Minibinder mutations against a class I SAM-dependent methyltransferase

The target is a class I SAM-dependent methyltransferase from Actinomycetes.

Target sequence: MSEQHDFDRAYWERRWQEGHHGGAVGTSDPHPYLAEETSGLTPGTALDAGCGTGTEAIWLASHGWQVTAVDITSAALAVAAEHATASGVSERLRWVEADLTAWAPEARFDLVTTHYAHPVMPQLAFYDRISTWVAPGGTLLIVGHLHAPGATGHGHHPPEEASVTLADIIAGLDSTTWEILTAEEHHRTVTDPGGQEKTLHDVVVRATRRS

Starting binder sequence: MTKEEAKKKVSELLDKLYDFIPQDDDIEEIRDIFFDIVDLVTEYGLLSKKIIDELERIFDFMIDYDFYYFQ

Backbone model:
């Protein structure tokens, strides 16, 4: 596509607000974890907690899920709805503008997932909260950032209540209630504009709620 | 300011941004510097393919960094 833009402040601000996330680390497609971790599941109802512009929710809808997608940002949901219409899956999606620290669904879901969402609350409390929305026999899928001890980062990390470890997440999933099927740390390399490589740390946890 | 003064200022802001990115987690400050550069290059006719490509790389990094650490 030929670019016919002024490349002024308005151009870049629009792109920032539209959440163009697919360029530096990967693609505009969902992270590969979603497809891999859900491949063995029979589609049912799903909740996407902190859906942003809808990449994961739309992917799930395209693969047979009935999706409730929740985000606090009305502009992000507007973009998500447009993407869903373009993808032909709007009838499988329900968009909810809500603050996840206060909102709760009226029903439980066969799949509850969150990808890199950071509501204004302690992160482990957020994971615990959304875990209560999983139906018996259902699945919780957490894809998030990990701030591991000994990483080469500097002292201006996200607030400590936003920092988690894999061990902390596992500890919150009581074994009498949960069967953990995936608990992994993954590393991704990105190149900053100066040519230096930085390592990003992801966590992927999938657990099934026991009946 | 003159076009040459603006060109020097853009160079200084780019140097500051590259020093800042490896050492600073404050995405809002990085974003502010980015947009100061954008304003100067558009106001003083300094846009070129090289500059646009550089701005695209910085922008893609800022989006990914913001998503990874602060979303």
């Amino acid at each position: 596509m030929s670019e016919q833009h002024d490349f002024d402040r308005a151009y870049w601000e629009r792109r920032w607000q539209e959440g163009h996330h697919g360029g530096a680390v990967g693609t505009s497609d969902p992270h590969p974890y979603l497809a891999e971790e859900t491949s063995g599941l029979t589609p049912g109802t799903a909740l996407d907690a902190g859906c942003g512009t809808g990449t994961e929710a739309i992917w799930l809808a395209s693969h047979g899920w009935q999706v409730t997608a929740v985000d606090i940002t009305s502009a992000a949901l507007a973009v998500a709805a447009e993407h869903a219409t373009a993808s032909g899956v709007s009838e499988r999606l329900r968009w909810v503008e809500a603050d996840l620290t206060a909102w709760a669904p009226e029903a439980r879901f066969d799949l509850v997932t969150t990808h890199y969402a950071h509501p204004v609350m302690p992160q482990l409390a957020f994971y615990d909260r959304i875990s209560t929305w999983v139906a018996p026999g259902g699945t919780l899928l957490i894809v998030g950032h990990l701030h591991a001890p000994g990483a080469t980062g500097h002292g201006h990390h996200p607030p400590e209540e936003a920092s988690v470890t894999l061990a902390d997440i596992i500890a919150g999933l009581d074994s009498t209630t949960w069967e953990i099927l995936t608990a992994e740390e993954h590393h991704r390399t990105v190149t900053d504009p100066g040519g230096q490589e930085k390592t990003l740390h992801d966590v992927v946890v999938r657990a099934t709620r026991r009946s | 300011m003159t076009k040459e003064e603006a060109k020097k200022k853009v160079s200084e802001l780019l140097d500051k941004l590259y020093d800042f990115i490896p050492q600073d987690d404050d995405i809002e400050e990085i974003r502010d510097i980015f947009f100061d550069i954008v304003d100067l290059v558009t106001e003083y006719g300094l846009l070129s393919k090289k500059i646009i490509d550089e701005l695209e790389r910085i922008f893609d990094f800022m989006i990914d960094y913001d998503f990874y650490y602060f979303q």

All structures and binding outcomes here are computed predictions, and none has been measured.

Round 1. The binder mutations p.Asp39Leu/p.Leu47Ser/p.Phe59Trp rank worse than the starting design, which remains the reference. Originally, Asp39 forms a salt bridge with target Arg9, Leu47 rests against target Phe7, and Phe59 in helix 3 meets target Trp12, Arg15 and Trp16. The variant cannot be placed reliably. Lost charge pairing, lost hydrophobic contact or crowding could each contribute.

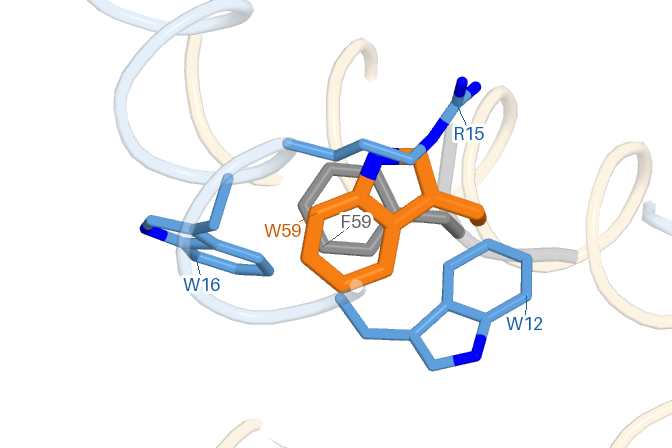
Binder p.Phe59Trp beside target Trp12, Arg15 and Trp16, with the old side chain gray, the new one orange and target residues blue. Only one of the repeated predictions is pictured each time, with dashes for its possible hydrogen bonds; the text goes by what most predictions agree on, which may be fewer bonds.

Round 2. With p.Pro22Ala/p.Asp26Pro/p.Phe35Tyr, the design ranks higher and becomes the reference. Tyr35 in helix 2 keeps the phenylalanine's contacts with target Arg9, Trp12 and Glu13, while Ala22 and Pro26 only graze the target. Between those two, Gln23 and Asp25 now reach target His154, and Asp24 forms a salt bridge with target Lys198. A reshaped binder loop may explain the gain, though no mutation is isolated.

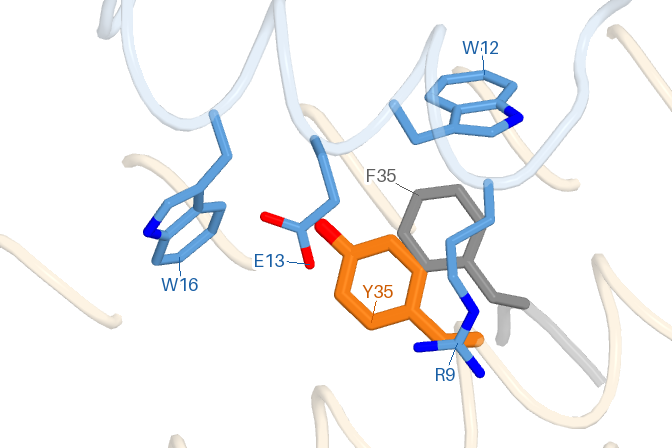
Binder p.Phe35Tyr with target Arg9, Trp12, Glu13 and Trp16.

Round 3. The pair p.Pro26Leu/p.Asp66Leu is predicted to be very harmful and is dropped. In the reference, loop residue Pro26 brushes target His156, and Asp66 in helix 3 lies against target Trp16. No dependable binding geometry emerges for the variant, so the contacts cannot show which leucine is responsible.

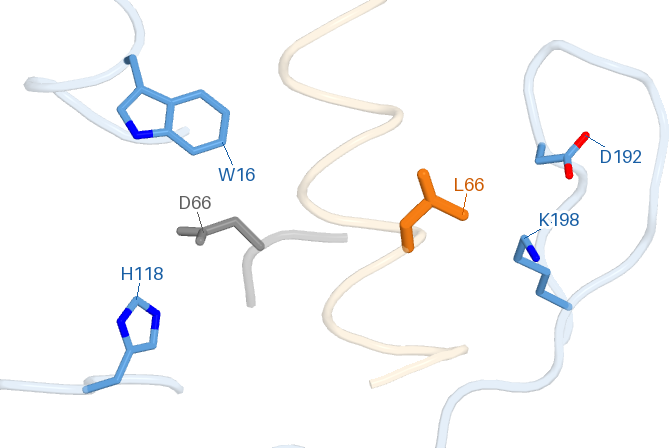
Binder p.Asp66Leu, overlaid on the reference pose, with target Trp16, His118, Asp192 and Lys198.

Round 4. The mutation p.Phe67Arg ranks about level with the reference and is not kept. Phe67, late in helix 3, only skims target Tyr116, and arginine makes similarly faint contact with target Gly22, Glu56 and His145. Neither side chain seems to contribute much in this background.

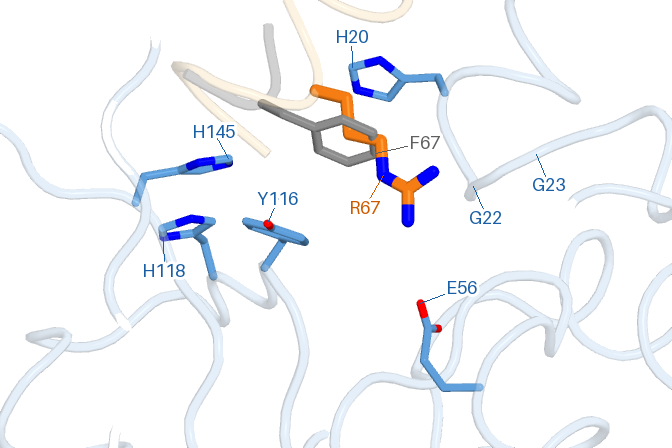
Binder p.Phe67Arg among target residues including Gly22, Glu56, Tyr116 and His145.

Round 5. The calculation disfavors p.Gln23Asp/p.Ile27Lys, and the reference stands. Position 23 trades a backbone hydrogen bond with target Gly153 for one with Gly155 and loses its packing against target His154. In helix 2, Ile27 touches target Trp16, whereas lysine finds no lasting partner. The binder also shifts, and its Tyr68 leaves target Leu200, so the cost may be spread across the interface.

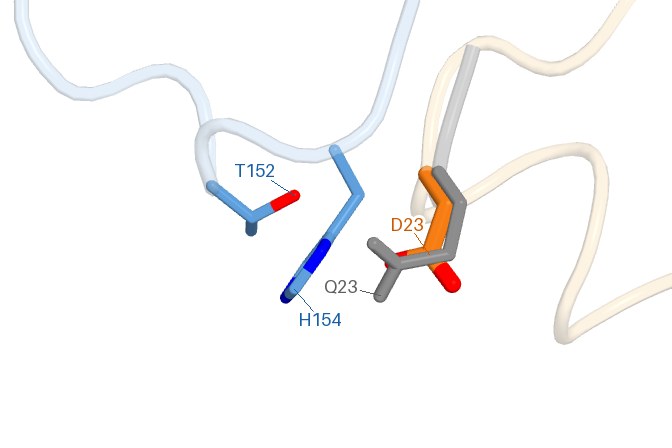
Binder p.Gln23Asp near target Thr152 and His154, with the old binder overlaid on the new pose.

Round 6. Alone, p.Tyr68Gln is predicted to weaken binding and is discarded. Tyr68, near the end of helix 3, lies against target Leu200, while glutamine contacts target His145 and Arg188 instead. An aromatic ring probably covers the nonpolar leucine better than a flexible amide can.

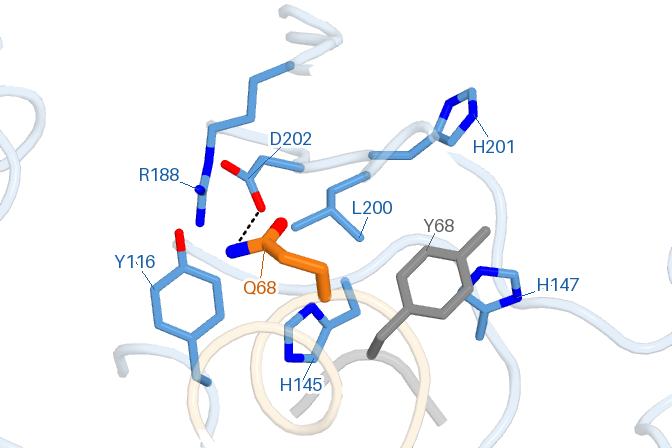
Binder p.Tyr68Gln amid target residues including His145, Arg188 and Leu200.

Round 7. The mutation p.Phe61Trp ranks far better and enters the reference. Like phenylalanine, tryptophan at this helix 3 position sits against target Asp192, Pro193 and Lys198. Its larger ring plausibly covers the proline and the lysine's aliphatic stem more fully. Binder Tyr68 also gains hydrogen bonds to target Asp202 and the backbone of target His201, suggesting a better seated helix.

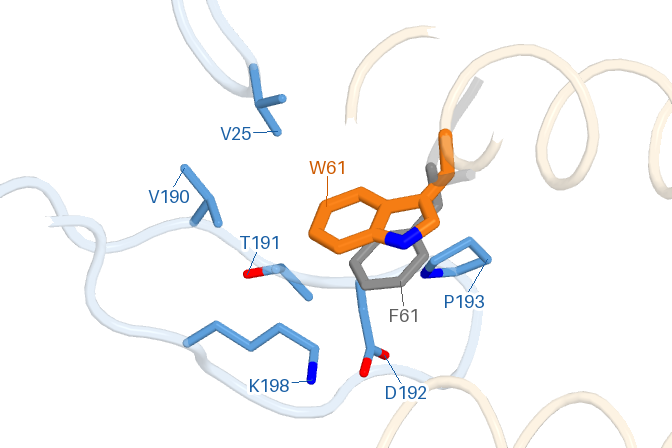
Binder p.Phe61Trp with target Val25, Val190, Thr191, Asp192, Pro193 and Lys198.

Round 8. Together, p.Ile30Gln/p.Arg31Met are predicted to be helpful, and both are carried forward. Position 30 in helix 2 has no persistent target contact either way. Met31 gives up the arginine's salt bridge with target Glu13 but stays against target Trp16, where binder Ile27 also gains contact. More hydrophobic surroundings may suit that indole, although Gln30 could contribute indirectly.

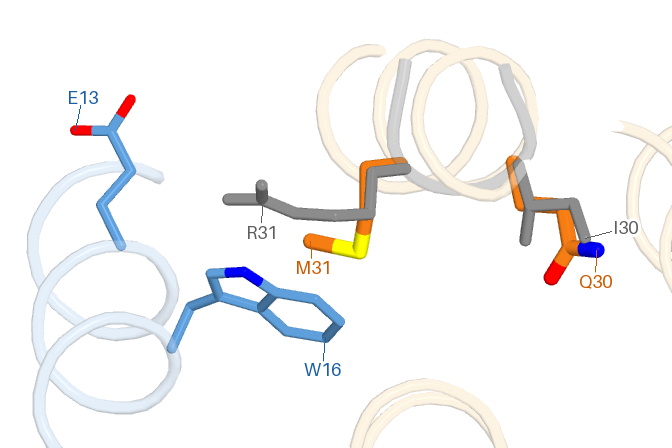
Binder p.Ile30Gln/p.Arg31Met with target Glu13 and Trp16.

Round 9. The design carrying p.Asp24Phe/p.Val38Ala ranks far lower and is set aside. Phe24 still touches target Lys198 but cannot replace the aspartate's salt bridge. In helix 2, Val38 fits against target Asp8 and Trp12, which alanine hardly reaches. The binder shifts, and a new salt bridge from its Asp36 to target Arg9 apparently fails to offset the losses.

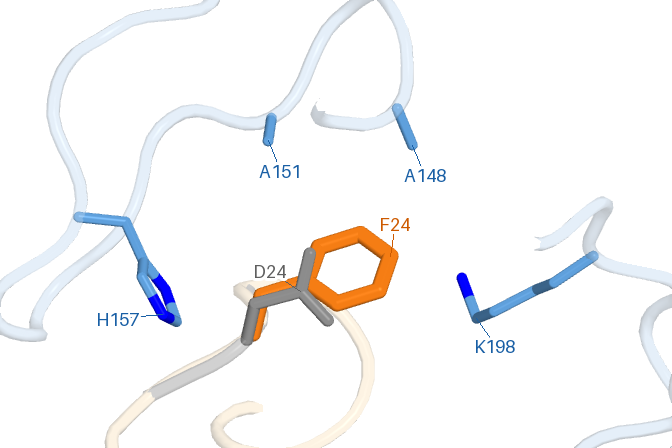
Binder p.Asp24Phe near target Ala148, Ala151, His157 and Lys198, with the old binder overlaid on the new pose.

Round 10. Predicted binding weakens with p.Tyr18Asn, so tyrosine stays. In helix 1, Tyr18 spans target loop residues Pro193 and Gly194, while the shorter asparagine reaches only the glycine. Binder Tyr69 also loses its hold on target His145 and Ala148. Losing the ring against proline is a likely cost, even though binder Arg57 and Ile58 now touch that proline.

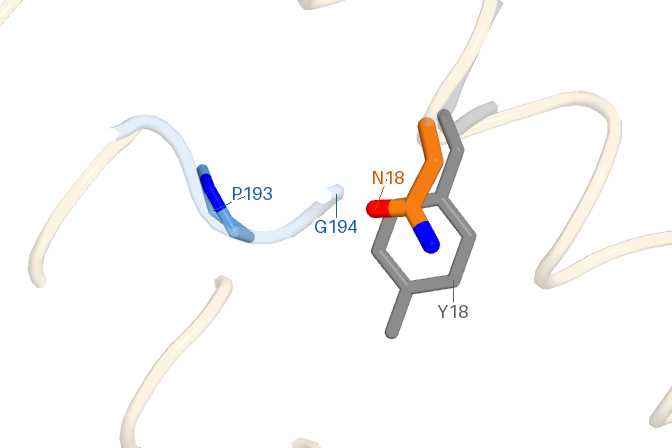
Binder p.Tyr18Asn with target Pro193 and Gly194.

Round 11. The combination p.Ile52Val/p.Phe67Arg ranks worse and is not adopted. Val52 in helix 3 retains contact with target Phe7, but binder Leu47 loses it. Phe67 now lies against target His20 and Tyr116. Arginine leaves that tyrosine and hydrogen bonds to target His20 and the His115 backbone, while binder Asp64 loses its bond to His20. Phe67 may matter more than in round 4, but the two mutations are not separated here.

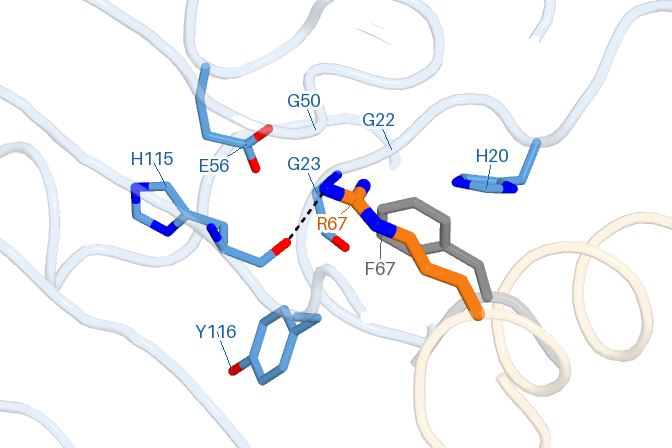
Binder p.Phe67Arg among target residues including His20, His115 and Tyr116.

Round 12. The calculation strongly disfavors p.Tyr18Trp, leaving the reference unchanged. Tryptophan touches target Pro193 and Gly194 just as tyrosine does, so local contacts do not explain the drop. Elsewhere, binder Ala22 loses target Gln196, and binder Trp61 loses target Val25 and Thr191. The bulkier ring may disturb how these residues fit.

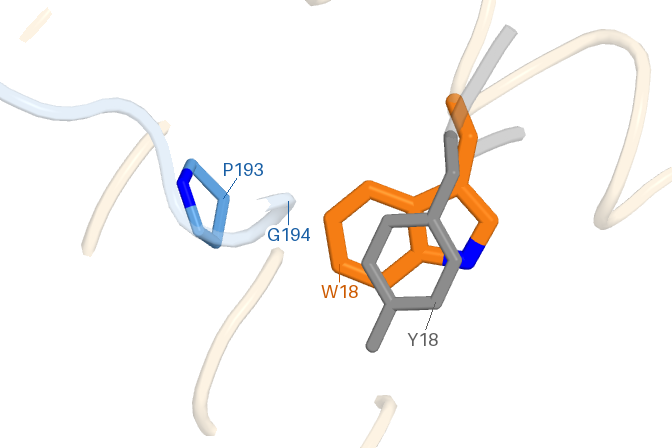
Binder p.Tyr18Trp with target Pro193 and Gly194.

Round 13. The pair p.Ile52Val/p.Ile63Met is predicted to be harmless but offers no gain, and the reference is retained. Val52 still meets target Phe7, and Met63 in helix 3 preserves the isoleucine's contacts with target Trp16, Gly19 and His20. Both sites seem to tolerate conservative hydrophobic changes, which points tentatively to Arg67 as the liability in round 11.

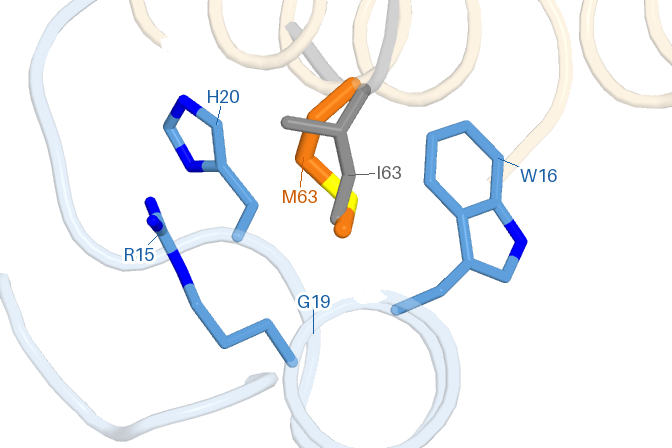
Binder p.Ile63Met with target Arg15, Trp16, Gly19 and His20.

Round 14. With p.Ile21Val/p.Phe34Leu, the design ranks far worse and is dropped. Val21 in helix 1 keeps the isoleucine's contacts with target Asp192 and Lys198 but loses Pro193. Leu34 in helix 2 still meets target Trp12, though without an aromatic face. Binder Thr42 and Asp66 also lose target Asp8 and Trp16, respectively. Shrinking both side chains may loosen the overall fit.

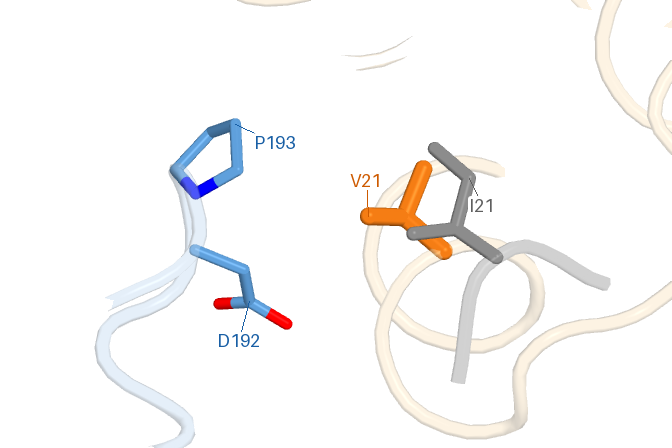
Binder p.Ile21Val with target Asp192 and Pro193.

Round 15. The mutations p.Ile63Pro/p.Asp64Phe/p.Phe67Arg are predicted to weaken binding greatly, and none is kept. All three original residues contact target His20, Asp64 through a hydrogen bond, and none of the replacements does. Pro63 meets target Trp16 and His21, Phe64 moves to target Leu200, and Arg67 forms a salt bridge with target Glu56. Proline may also distort helix 3, but the individual effects are unresolved.

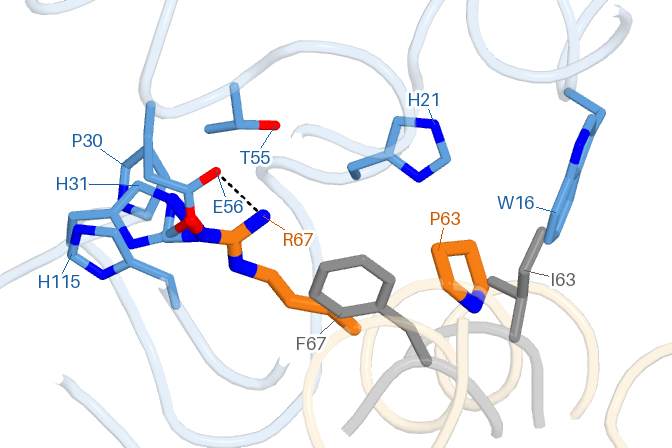
Binder p.Ile63Pro/p.Phe67Arg among target residues including Trp16, His21, Thr55 and Glu56.

The best design is the reference from round 8, which ranks far better than the start and has a confidently predicted interface. It carries p.Pro22Ala/p.Asp26Pro/p.Ile30Gln/p.Arg31Met/p.Phe35Tyr/p.Phe61Trp.

Final binder sequence: MTKEEAKKKVSELLDKLYDFIAQDDPIEEQMDIFYDIVDLVTEYGLLSKKIIDELERIFDWMIDYDFYYFQ

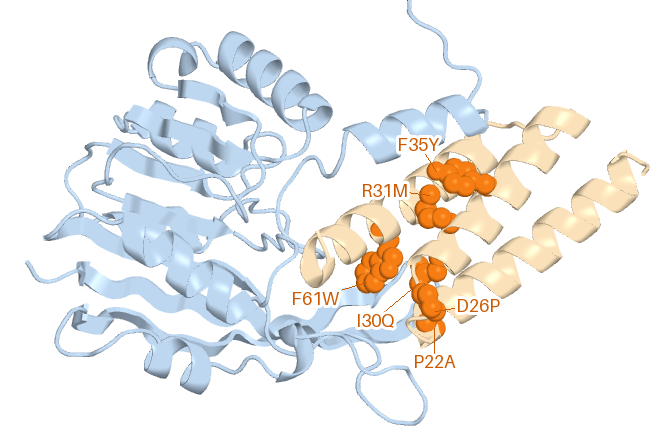
The whole final complex, with the target pale blue, the binder pale orange and side chains that differ from the start as orange spheres.

The predictions favor broad hydrophobic cover for the target helix bearing Trp12 and Trp16. Binder Phe34, Tyr35, Val38, Leu55 and Phe59 surround the first indole, while Ile27, Met31, Phe59, Met62 and Ile63 meet the second. Alongside, binder Leu47 and Ile52 cover target Phe7, and acidic binder residues at 39, 56 and 60 pair with target Arg9 or Arg15.

Around target Pro193 and Lys198, the calculation prefers tryptophan at binder position 61, the clearest single gain, and tyrosine over asparagine or tryptophan at 18. It also prefers tyrosine to glutamine at binder position 68, beside target Leu200. Support for binder Ile21, an acidic residue at 24, and Asp64 and Phe67 against target His20 comes only from combined mutations.

The disfavored designs suggest avoiding smaller side chains against target Trp12 or Pro193, lysine at binder position 27 and proline within helix 3. Added hydrophobicity is not favored everywhere: every variant that replaces an interface aspartate with leucine or phenylalanine ranks lower, although each carries other mutations too.